# Design review: a nanobody against GvpO

The starting design is a 126-residue nanobody (VHH) modelled against the gas vesicle synthesis protein GvpO from Eubacteriales. It lays its third binding loop alongside a target strand, while its first two loops cover a neighbouring helix and the approach to that strand.

Target sequence: MLIQKVITVVTEFFNEVLKKSGSVIAVAPQQDEGWKVQIEVAEDTEYMRKRARDDLMALYEVTVDRELQITSFERLSLRERDVR

Starting nanobody: QVQLVESGGGLVQPGGSLRLSCAASGFDFLPSRINWVRQPPGKGLEWVSGILVFNGRTTYADSVEGRFTIIRDNDKKMVYLQMTSLKTEDTAVYYCAKDKDQVNLKSKDPENLISEGQGTQVTVSS

Predicted starting complex, target first:
């Protein structure tokens, strides 16, 4: 129940604010009753379209506080989608 | 290009009030954190306050909490710093800045911020 709300908050933030579609791949509770969430997104930026690169995936880490508000986000890595 | 243009500084007496403005352009405003930093005479940069544009969450340096309020206007891409109960110690050039690479409401380090404006002078004197 609470985990699903955290997933929804992060997913909606990426869809609506960052305009990126993604899948949450990890949710970890923190000592302060907040959450660390990892979400993997396809990068759909003007930069990538101009370079004809359409298979880049970014991993983000998102911090959500006990009031279900996002307080930080950071791209941890950027990779090409595995074609194997 | 990132543009952050400060205005609204001036001379004010102790206990007075002043509102600074920051006009933002050239970057994605909504996912950003916008910050005020200040440089007192002869001193280094000091982080003052930050706001997450997308959800309105705020943080303040201990020295200004309760006296300063950071405010967003998303439609106009503006951020304000409403200062009250001003002290002579608040005398500084105030800069508007955004986070470089990551967005973190709890970050207080000016070295992780981008500032492009000339700042606005606030002088608190009798």
């Amino acid at each position: 129940m609470l985990i699903q709300k955290v997933i929804t908050v992060v997913t909606e933030f990426f869809n609506e604010v960052l305009k990126k579609s993604g899948s949450v791949i990890a949710v970890a509770p923190q000592q302060d009753e907040g959450w660390k969430v990892q979400i993997e997104v396809a990068e759909d930026t003007e930069y990538m379209r101009k370079r004809a690169r359409d298979d880049l995936m970014a991993l983000y880490e998102v911090t959500v506080d006990r009031e279900l508000q996002i307080t930080s986000f950071e791209r941890l890595s950027l990779r090409e989608r595995d074609v194997r | 290009q990132v543009q952050l243009v400060e205005s609204g500084g001036g001379l004010v007496q102790p206990g007075g009030s002043l509102r600074l403005s920051c006009a933002a352009s050239g970057f994605d405003f909504l996912p950003s954190r916008i910050n005020w930093v200040r440089q007192p005479p002869g001193k280094g940069l000091e982080w003052v306050s930050g706001i997450l544009v997308f959800n309105g969450r705020t943080t303040y340096a201990d020295s200004v909490e309760g006296r300063f309020t950071i405010i967003r206007d998303n439609d106009k891409k503006m951020v304000y710093l409403q200062m009250t109960s001003l002290k002579t110690e608040d005398t500084a050039v105030y800069y508007c800045a955004k986070d470089k690479d990551q967005v973190n409401l709890k970050s207080k380090d000016p070295e992780n911020l981008i500032s492009e404006g000339q700042g606005t002078q606030v002088t608190v004197s009798s």

Numbering is sequential along each chain and follows no antibody scheme. Every structure here is a prediction, and every statement about binding is inferred from those structures without any measurement.

Along the target strand, binder Val103 and Leu105 form backbone hydrogen bonds with Phe73 and Thr71, while binder Gln102 and Asn104 rest against Glu74 and Ser72. Binder Leu30, Pro31 and Phe54 cover a hydrophobic helix patch made of Phe13, Val17 and Leu18. Binder Leu52 meets target Thr71, and binder Asn55 and Arg57 reach the stretch from Asp65 to Ile70. Each mutant is compared with its parent, the best design up to that point.

## 1. Pro31Ala

Binder Pro31 sits against target Val17 and Leu18. With alanine there, the mutant ranks far worse than the parent and has no reliable pose. Proline probably supplies both a compact hydrophobic surface and a constraint on loop shape, which alanine cannot match.

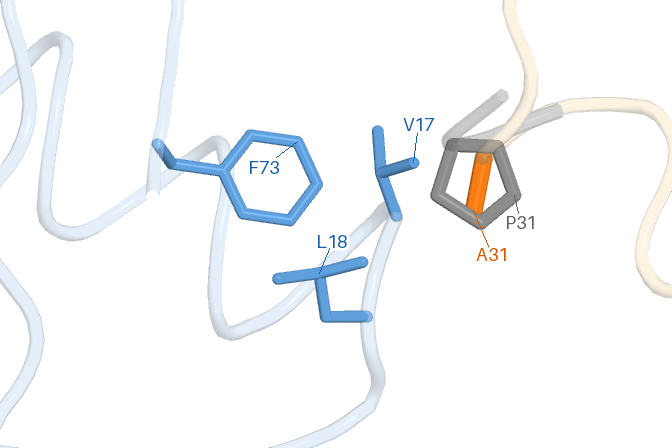
Pro31Ala near target Val17, Leu18 and Phe73, with the old side chain gray, the new one orange and target residues blue. These views use one predicted model apiece and draw its polar contacts as dashes; some don't hold up in repeat predictions, and the text doesn't count them.

## 2. Asn104Arg

Arginine replaces binder Asn104, which lies against target Ser72. Computed binding goes down, and the placement of the nanobody becomes uncertain. A long, charged side chain may be hard to accommodate between the two residues that pair with the target strand.

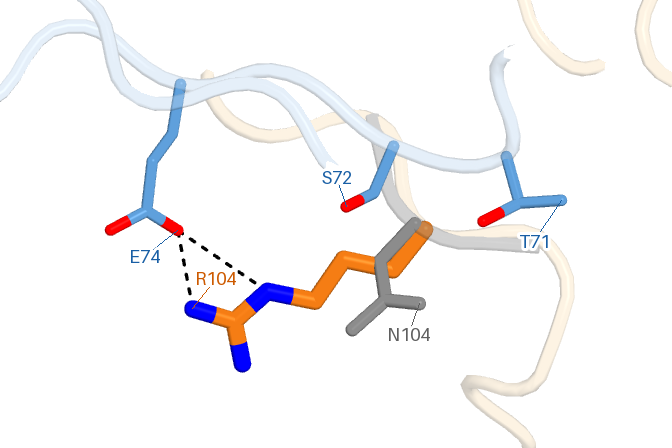
Asn104Arg beside target Thr71, Ser72 and Glu74.

## 3. Asn55His

Binder Asn55, hydrogen-bonded to the backbone of target Ile70, becomes histidine. The substitution is predicted to be severely damaging, leaving no dependable model of the complex. Histidine can also form hydrogen bonds, but its ring probably presents the donor at an unsuitable distance or angle.

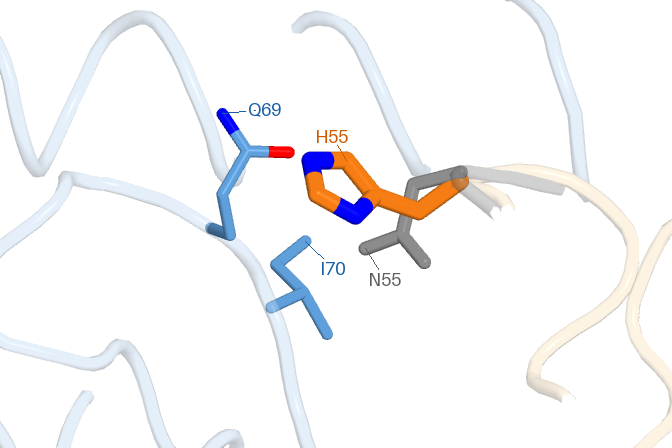
Asn55His laid onto the parent's pose, with target Gln69 and Ile70.

## 4. Asn104Leu

Binder Asn104, the neighbour of target Ser72, changes to the similarly sized leucine. This mutant is far inferior by the score and cannot be placed with confidence. Size alone seems insufficient, and the polar amide may suit the serine or help shape the binder loop.

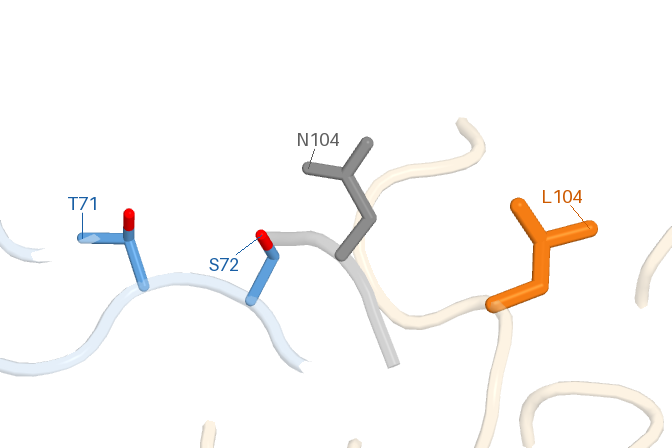
Asn104Leu overlaid on the parent's pose, near target Thr71 and Ser72.

## 5. Gln102Gly

Glycine removes the side chain of binder Gln102, which rests on target Glu74. Computed binding goes up, and this mutant becomes the parent. Gly102 only grazes target Phe73, and binder Phe54 loses its contact with target Val17. The contacts do not explain the gain, though a freer backbone might ease the adjacent strand pairing.

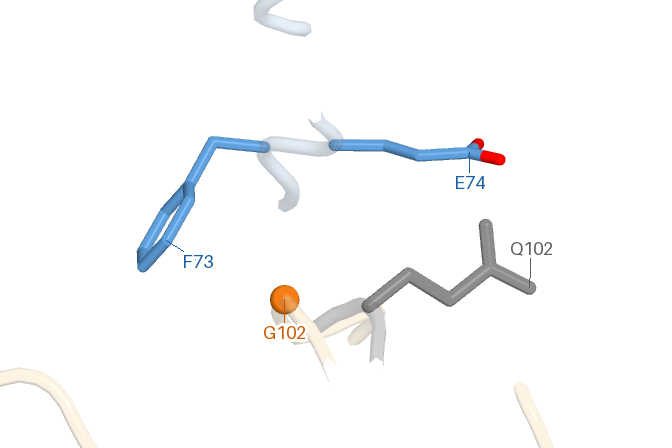
Gln102Gly with target Phe73 and Glu74.

## 6. Gly102Ile

Isoleucine takes the place of binder Gly102, which has only a glancing contact with target Phe73. The modelled interaction gets much weaker, and no clear binding mode emerges. Isoleucine branches right beside the backbone, unlike glutamine or glycine, and may hinder the conformation this loop needs.

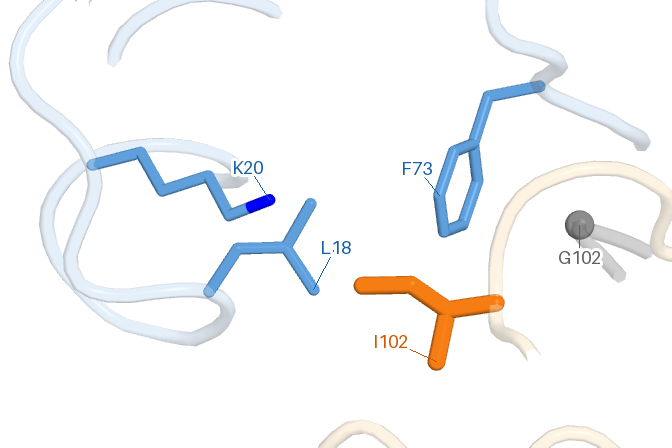
Gly102Ile near target Leu18, Lys20 and Phe73.

## 7. Arg57Ala + Gly102Pro

Binder Arg57 forms salt bridges with target Asp65 and Glu67 and leans on Gln69, while binder Gly102 brushes target Phe73. Changing them to alanine and proline gives a mutant that ranks far worse, with an unresolved pose. Lost contacts at 57 or a constrained backbone at 102 could be responsible, and this pair cannot distinguish them.

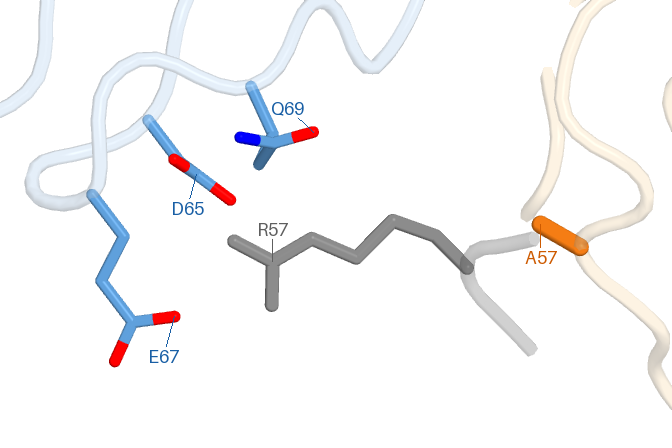
Arg57Ala with target Asp65, Glu67 and Gln69.

## 8. Pro31Asn + Asn104Asp

Asparagine replaces binder Pro31 against target Val17 and Leu18, and aspartate replaces binder Asn104 against target Ser72. Computed binding drops sharply, and the complex is no longer reliably modelled. A polar group on the hydrophobic patch and a negative charge near target Glu74 are both plausible costs, though neither is isolated.

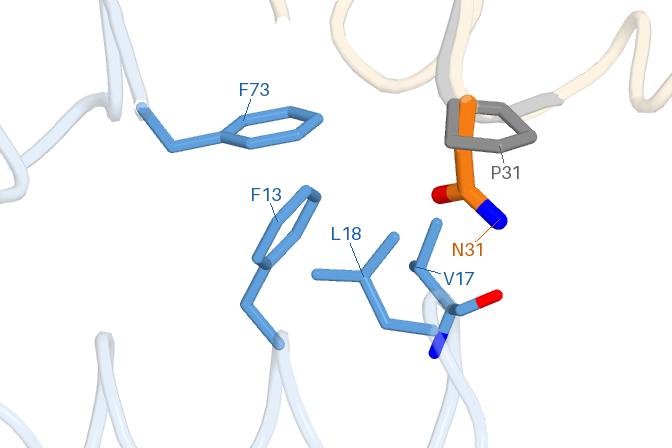
Pro31Asn laid onto the parent's pose, with target Phe13, Val17, Leu18 and Phe73.

## 9. Asn55Leu

Leucine stands in for binder Asn55, the hydrogen-bond partner of the target Ile70 backbone. By the score, the mutant is greatly inferior, and its position on the target is uncertain. Leucine has roughly the same bulk but no polar group, which suggests that the hydrogen bond matters.

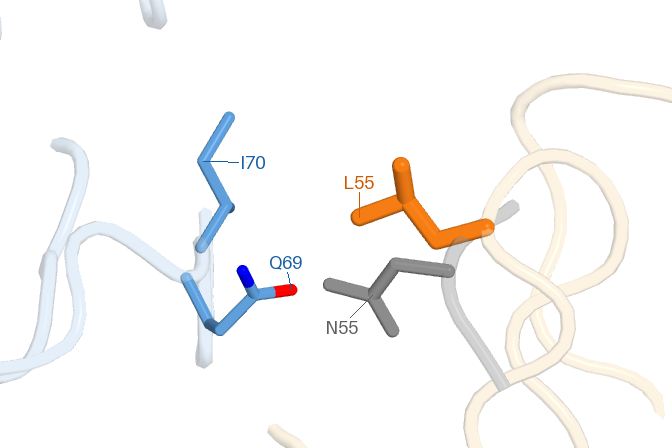
Asn55Leu beside target Gln69 and Ile70.

## 10. Leu105Ser

Binder Leu105, which meets target Thr71 through both packing and a backbone hydrogen bond, becomes serine. The modelled interaction gets weaker. Serine keeps that bond and adds another to the Thr71 backbone, but the packing disappears, as does the contact of binder Arg57 with target Gln69. The extra hydrogen bond apparently does not repay the lost nonpolar contact.

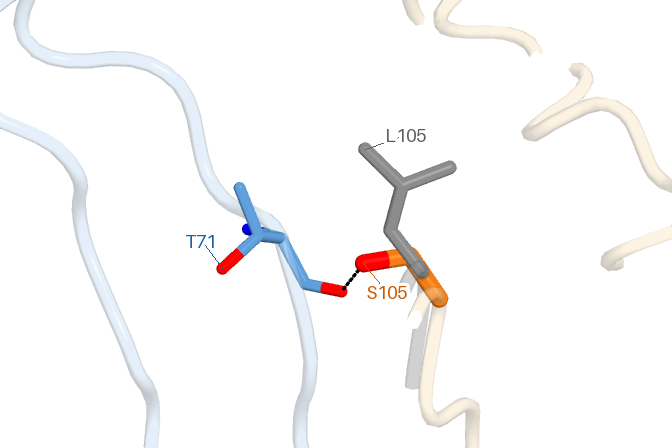
Leu105Ser next to target Thr71.

## 11. Gly102Tyr + Lys106Tyr

Tyrosines replace binder Gly102, which skims target Phe73, and binder Lys106, which forms a salt bridge with target Asp32. The pair is predicted to be advantageous, and both substitutions are carried forward.

Tyr102 lies against target Glu74, Tyr106 lies against target Thr71, and binder Phe54 gains a contact with target Phe73. Broader coverage of the strand may outweigh the lost salt bridge, but this mutant alone cannot assign the gain to either tyrosine.

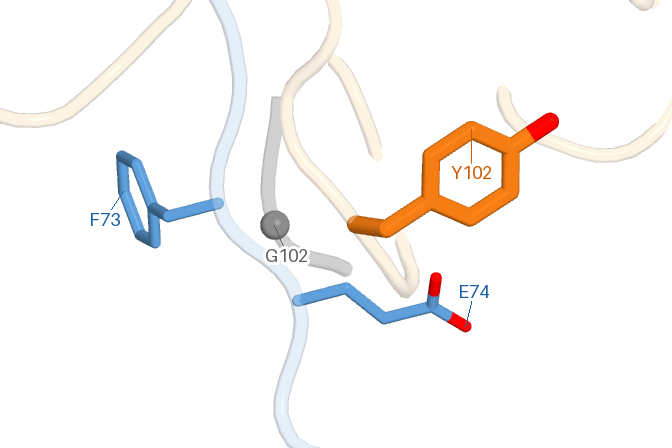
Gly102Tyr with target Phe73 and Glu74.

## 12. Phe54Thr

In the parent, binder Phe54 nestles among target Phe13, Val17, Ile70 and Phe73. With threonine in its place, computed binding falls steeply and no trustworthy pose remains. The aromatic ring probably bridges helix and strand across a hydrophobic hollow that a short, partly polar side chain cannot fill.

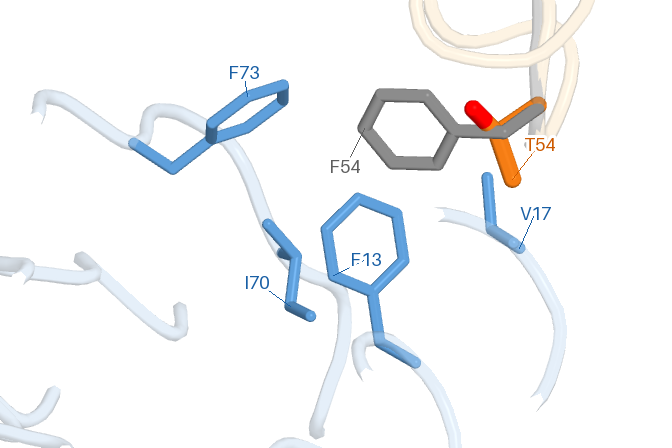
Phe54Thr overlaid on the parent's pose, among target Phe13, Val17, Ile70 and Phe73.

## 13. Arg57Leu

Leucine replaces binder Arg57, which pairs with target Asp65 and Glu67 and touches Gln69. The mutant is superior by the score and becomes the parent. Leu57 keeps the Gln69 contact and gives up both salt bridges. Surface ion pairs often contribute little because water competes for them, and leucine may provide the useful packing with less flexibility to lose.

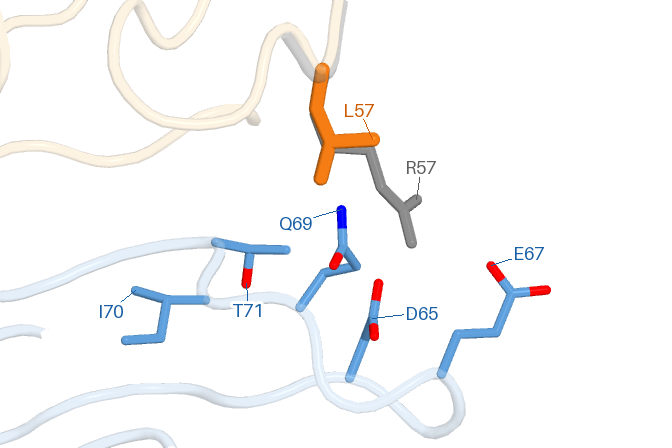
Arg57Leu with target Asp65, Glu67, Gln69, Ile70 and Thr71.

## 14. Asn55Arg + Val103Ile

Binder Asn55 bonds to the target Ile70 backbone, and binder Val103 both pairs with and presses against target Phe73. Substituting arginine and isoleucine is predicted to be highly damaging, with no well-defined complex. The earlier results at 55 make arginine a sufficient suspect, so the effect of isoleucine's extra carbon remains unknown.

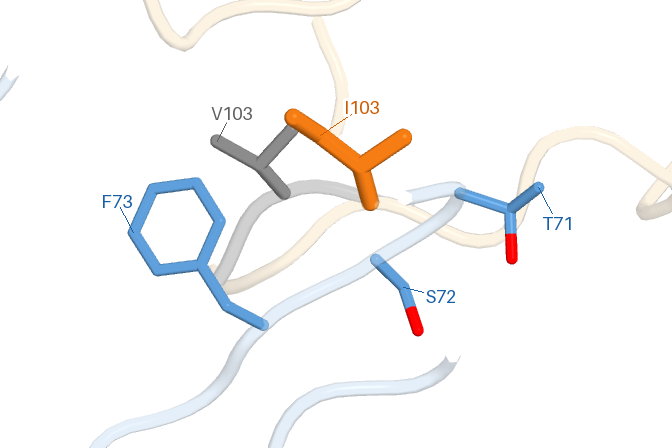
Val103Ile beside target Thr71, Ser72 and Phe73.

## 15. Val103His + Tyr106Leu

Histidine replaces binder Val103, the partner of target Phe73, and leucine replaces binder Tyr106 over target Thr71. The mutant ranks far below the parent and lacks a convincing pose. A larger, polar ring may fit poorly at 103, or leucine may cover Thr71 less well, but the effects cannot be separated.

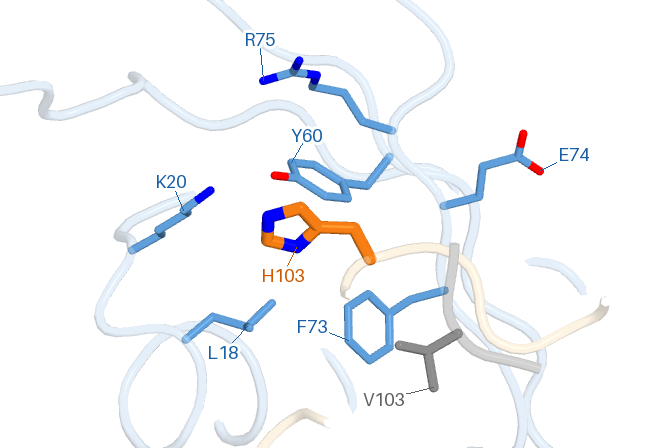
Val103His laid onto the parent's pose, with target Leu18, Lys20, Tyr60, Phe73, Glu74 and Arg75.

## 16. Tyr102Gly

Binder Tyr102, resting on target Glu74, returns to glycine. The substitution is predicted to be tolerated, with essentially unchanged rank, and the parent keeps its tyrosine. Gly102 makes only faint contact with target Phe73 and Glu74, and binder Phe54 loses touch with target Val17. The ring at 102 seems to add little here, pointing to Tyr106 as the likelier source of the gain in mutant 11.

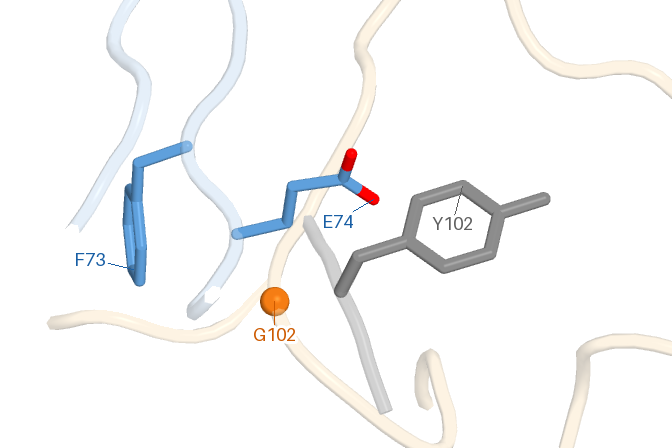
Tyr102Gly near target Phe73 and Glu74.

## 17. Pro31Ile + Asn55Leu

Binder Pro31, against target Val17 and Leu18, becomes isoleucine, while binder Asn55, bonded to target Ile70, becomes leucine. The modelled interaction weakens greatly and the pose is uncertain. Asn55Leu alone has a similar effect in an earlier parent, so this pair says little about isoleucine at 31.

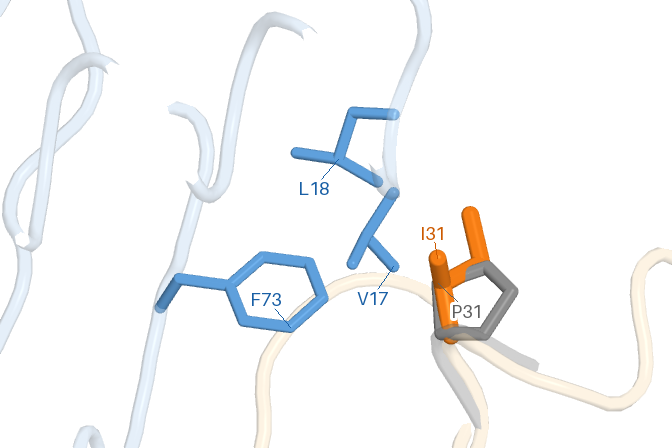
Pro31Ile overlaid on the parent's pose, with target Val17, Leu18 and Phe73.

## 18. Leu57Ala

Alanine shortens binder Leu57, which leans on target Gln69. The mutant ranks worse, and Ala57 makes no consistent contact with the target. Arginine and leucine both reach Gln69, so this position probably benefits from a side chain long enough to span the gap.

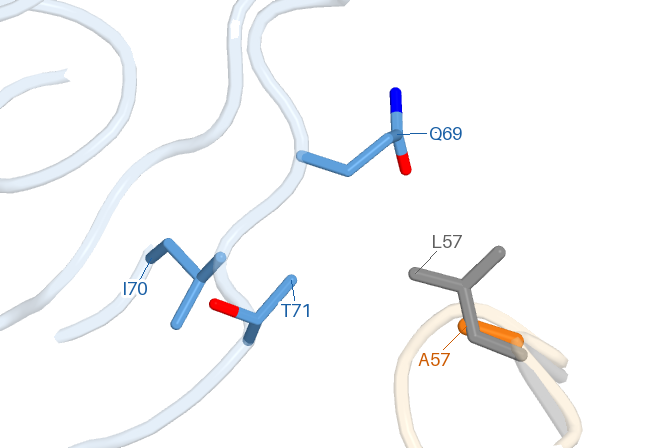
Leu57Ala near target Gln69, Ile70 and Thr71.

## 19. Asn55Ile

Isoleucine replaces binder Asn55 at its hydrogen bond with the target Ile70 backbone. Computed binding goes down by a large margin, and no reliable arrangement is found. Isoleucine's side chain cannot make that bond, consistent with a need for a short, precisely placed amide.

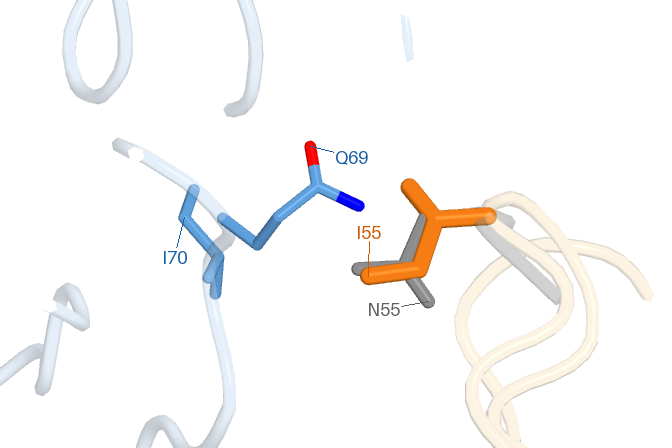
Asn55Ile laid onto the parent's pose, beside target Gln69 and Ile70.

## The final design

The best design is mutant 13, which differs from the start by Arg57Leu + Gln102Tyr + Lys106Tyr. It ranks far better than the starting nanobody, and its interface is predicted with confidence.

Final sequence: QVQLVESGGGLVQPGGSLRLSCAASGFDFLPSRINWVRQPPGKGLEWVSGILVFNGLTTYADSVEGRFTIIRDNDKKMVYLQMTSLKTEDTAVYYCAKDKDYVNLYSKDPENLISEGQGTQVTVSS

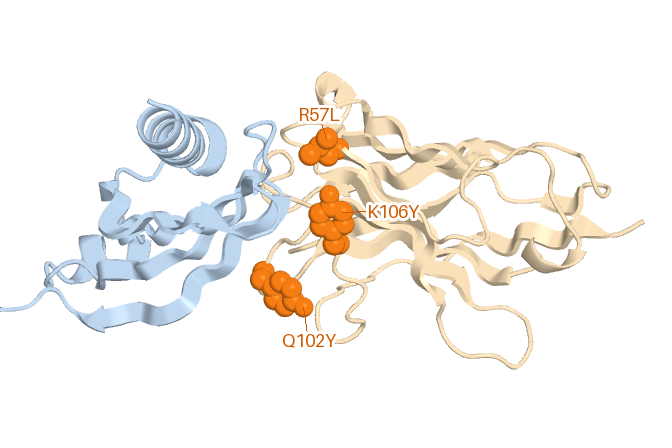
The whole final complex, with the target pale blue, the binder pale orange and the side chains that differ from the start as orange spheres.

## What this target wants from a binder

The predictions favor a binder that pairs with the target strand while covering the adjacent hydrophobic helix patch. Binder Val103 and Leu105 provide backbone hydrogen bonds and nonpolar packing at target Phe73 and Thr71. Between them, the small, neutral Asn104 is preferred to arginine or leucine. Val103 is only changed in pairs, so its tolerance remains open.

On the helix, the models favor proline at binder position 31 and a large aromatic ring at 54. At the target Ile70 backbone they favor Asn55, and every mutant that replaces it ranks far worse.

Around this core there is more freedom. Leucine is the best residue tried at binder position 57, against target Gln69, and tyrosine at 106 probably helps by covering target Thr71. Binder position 102 accepts glycine or tyrosine about equally, but isoleucine is strongly disfavored and proline is suspect.

The predictions argue against shrinking the hydrophobic side chains at 54, 57 and 105, or trading their packing for polar contacts. The final design gives up the salt bridges to target Asp32, Asp65 and Glu67, yet its computed binding is stronger.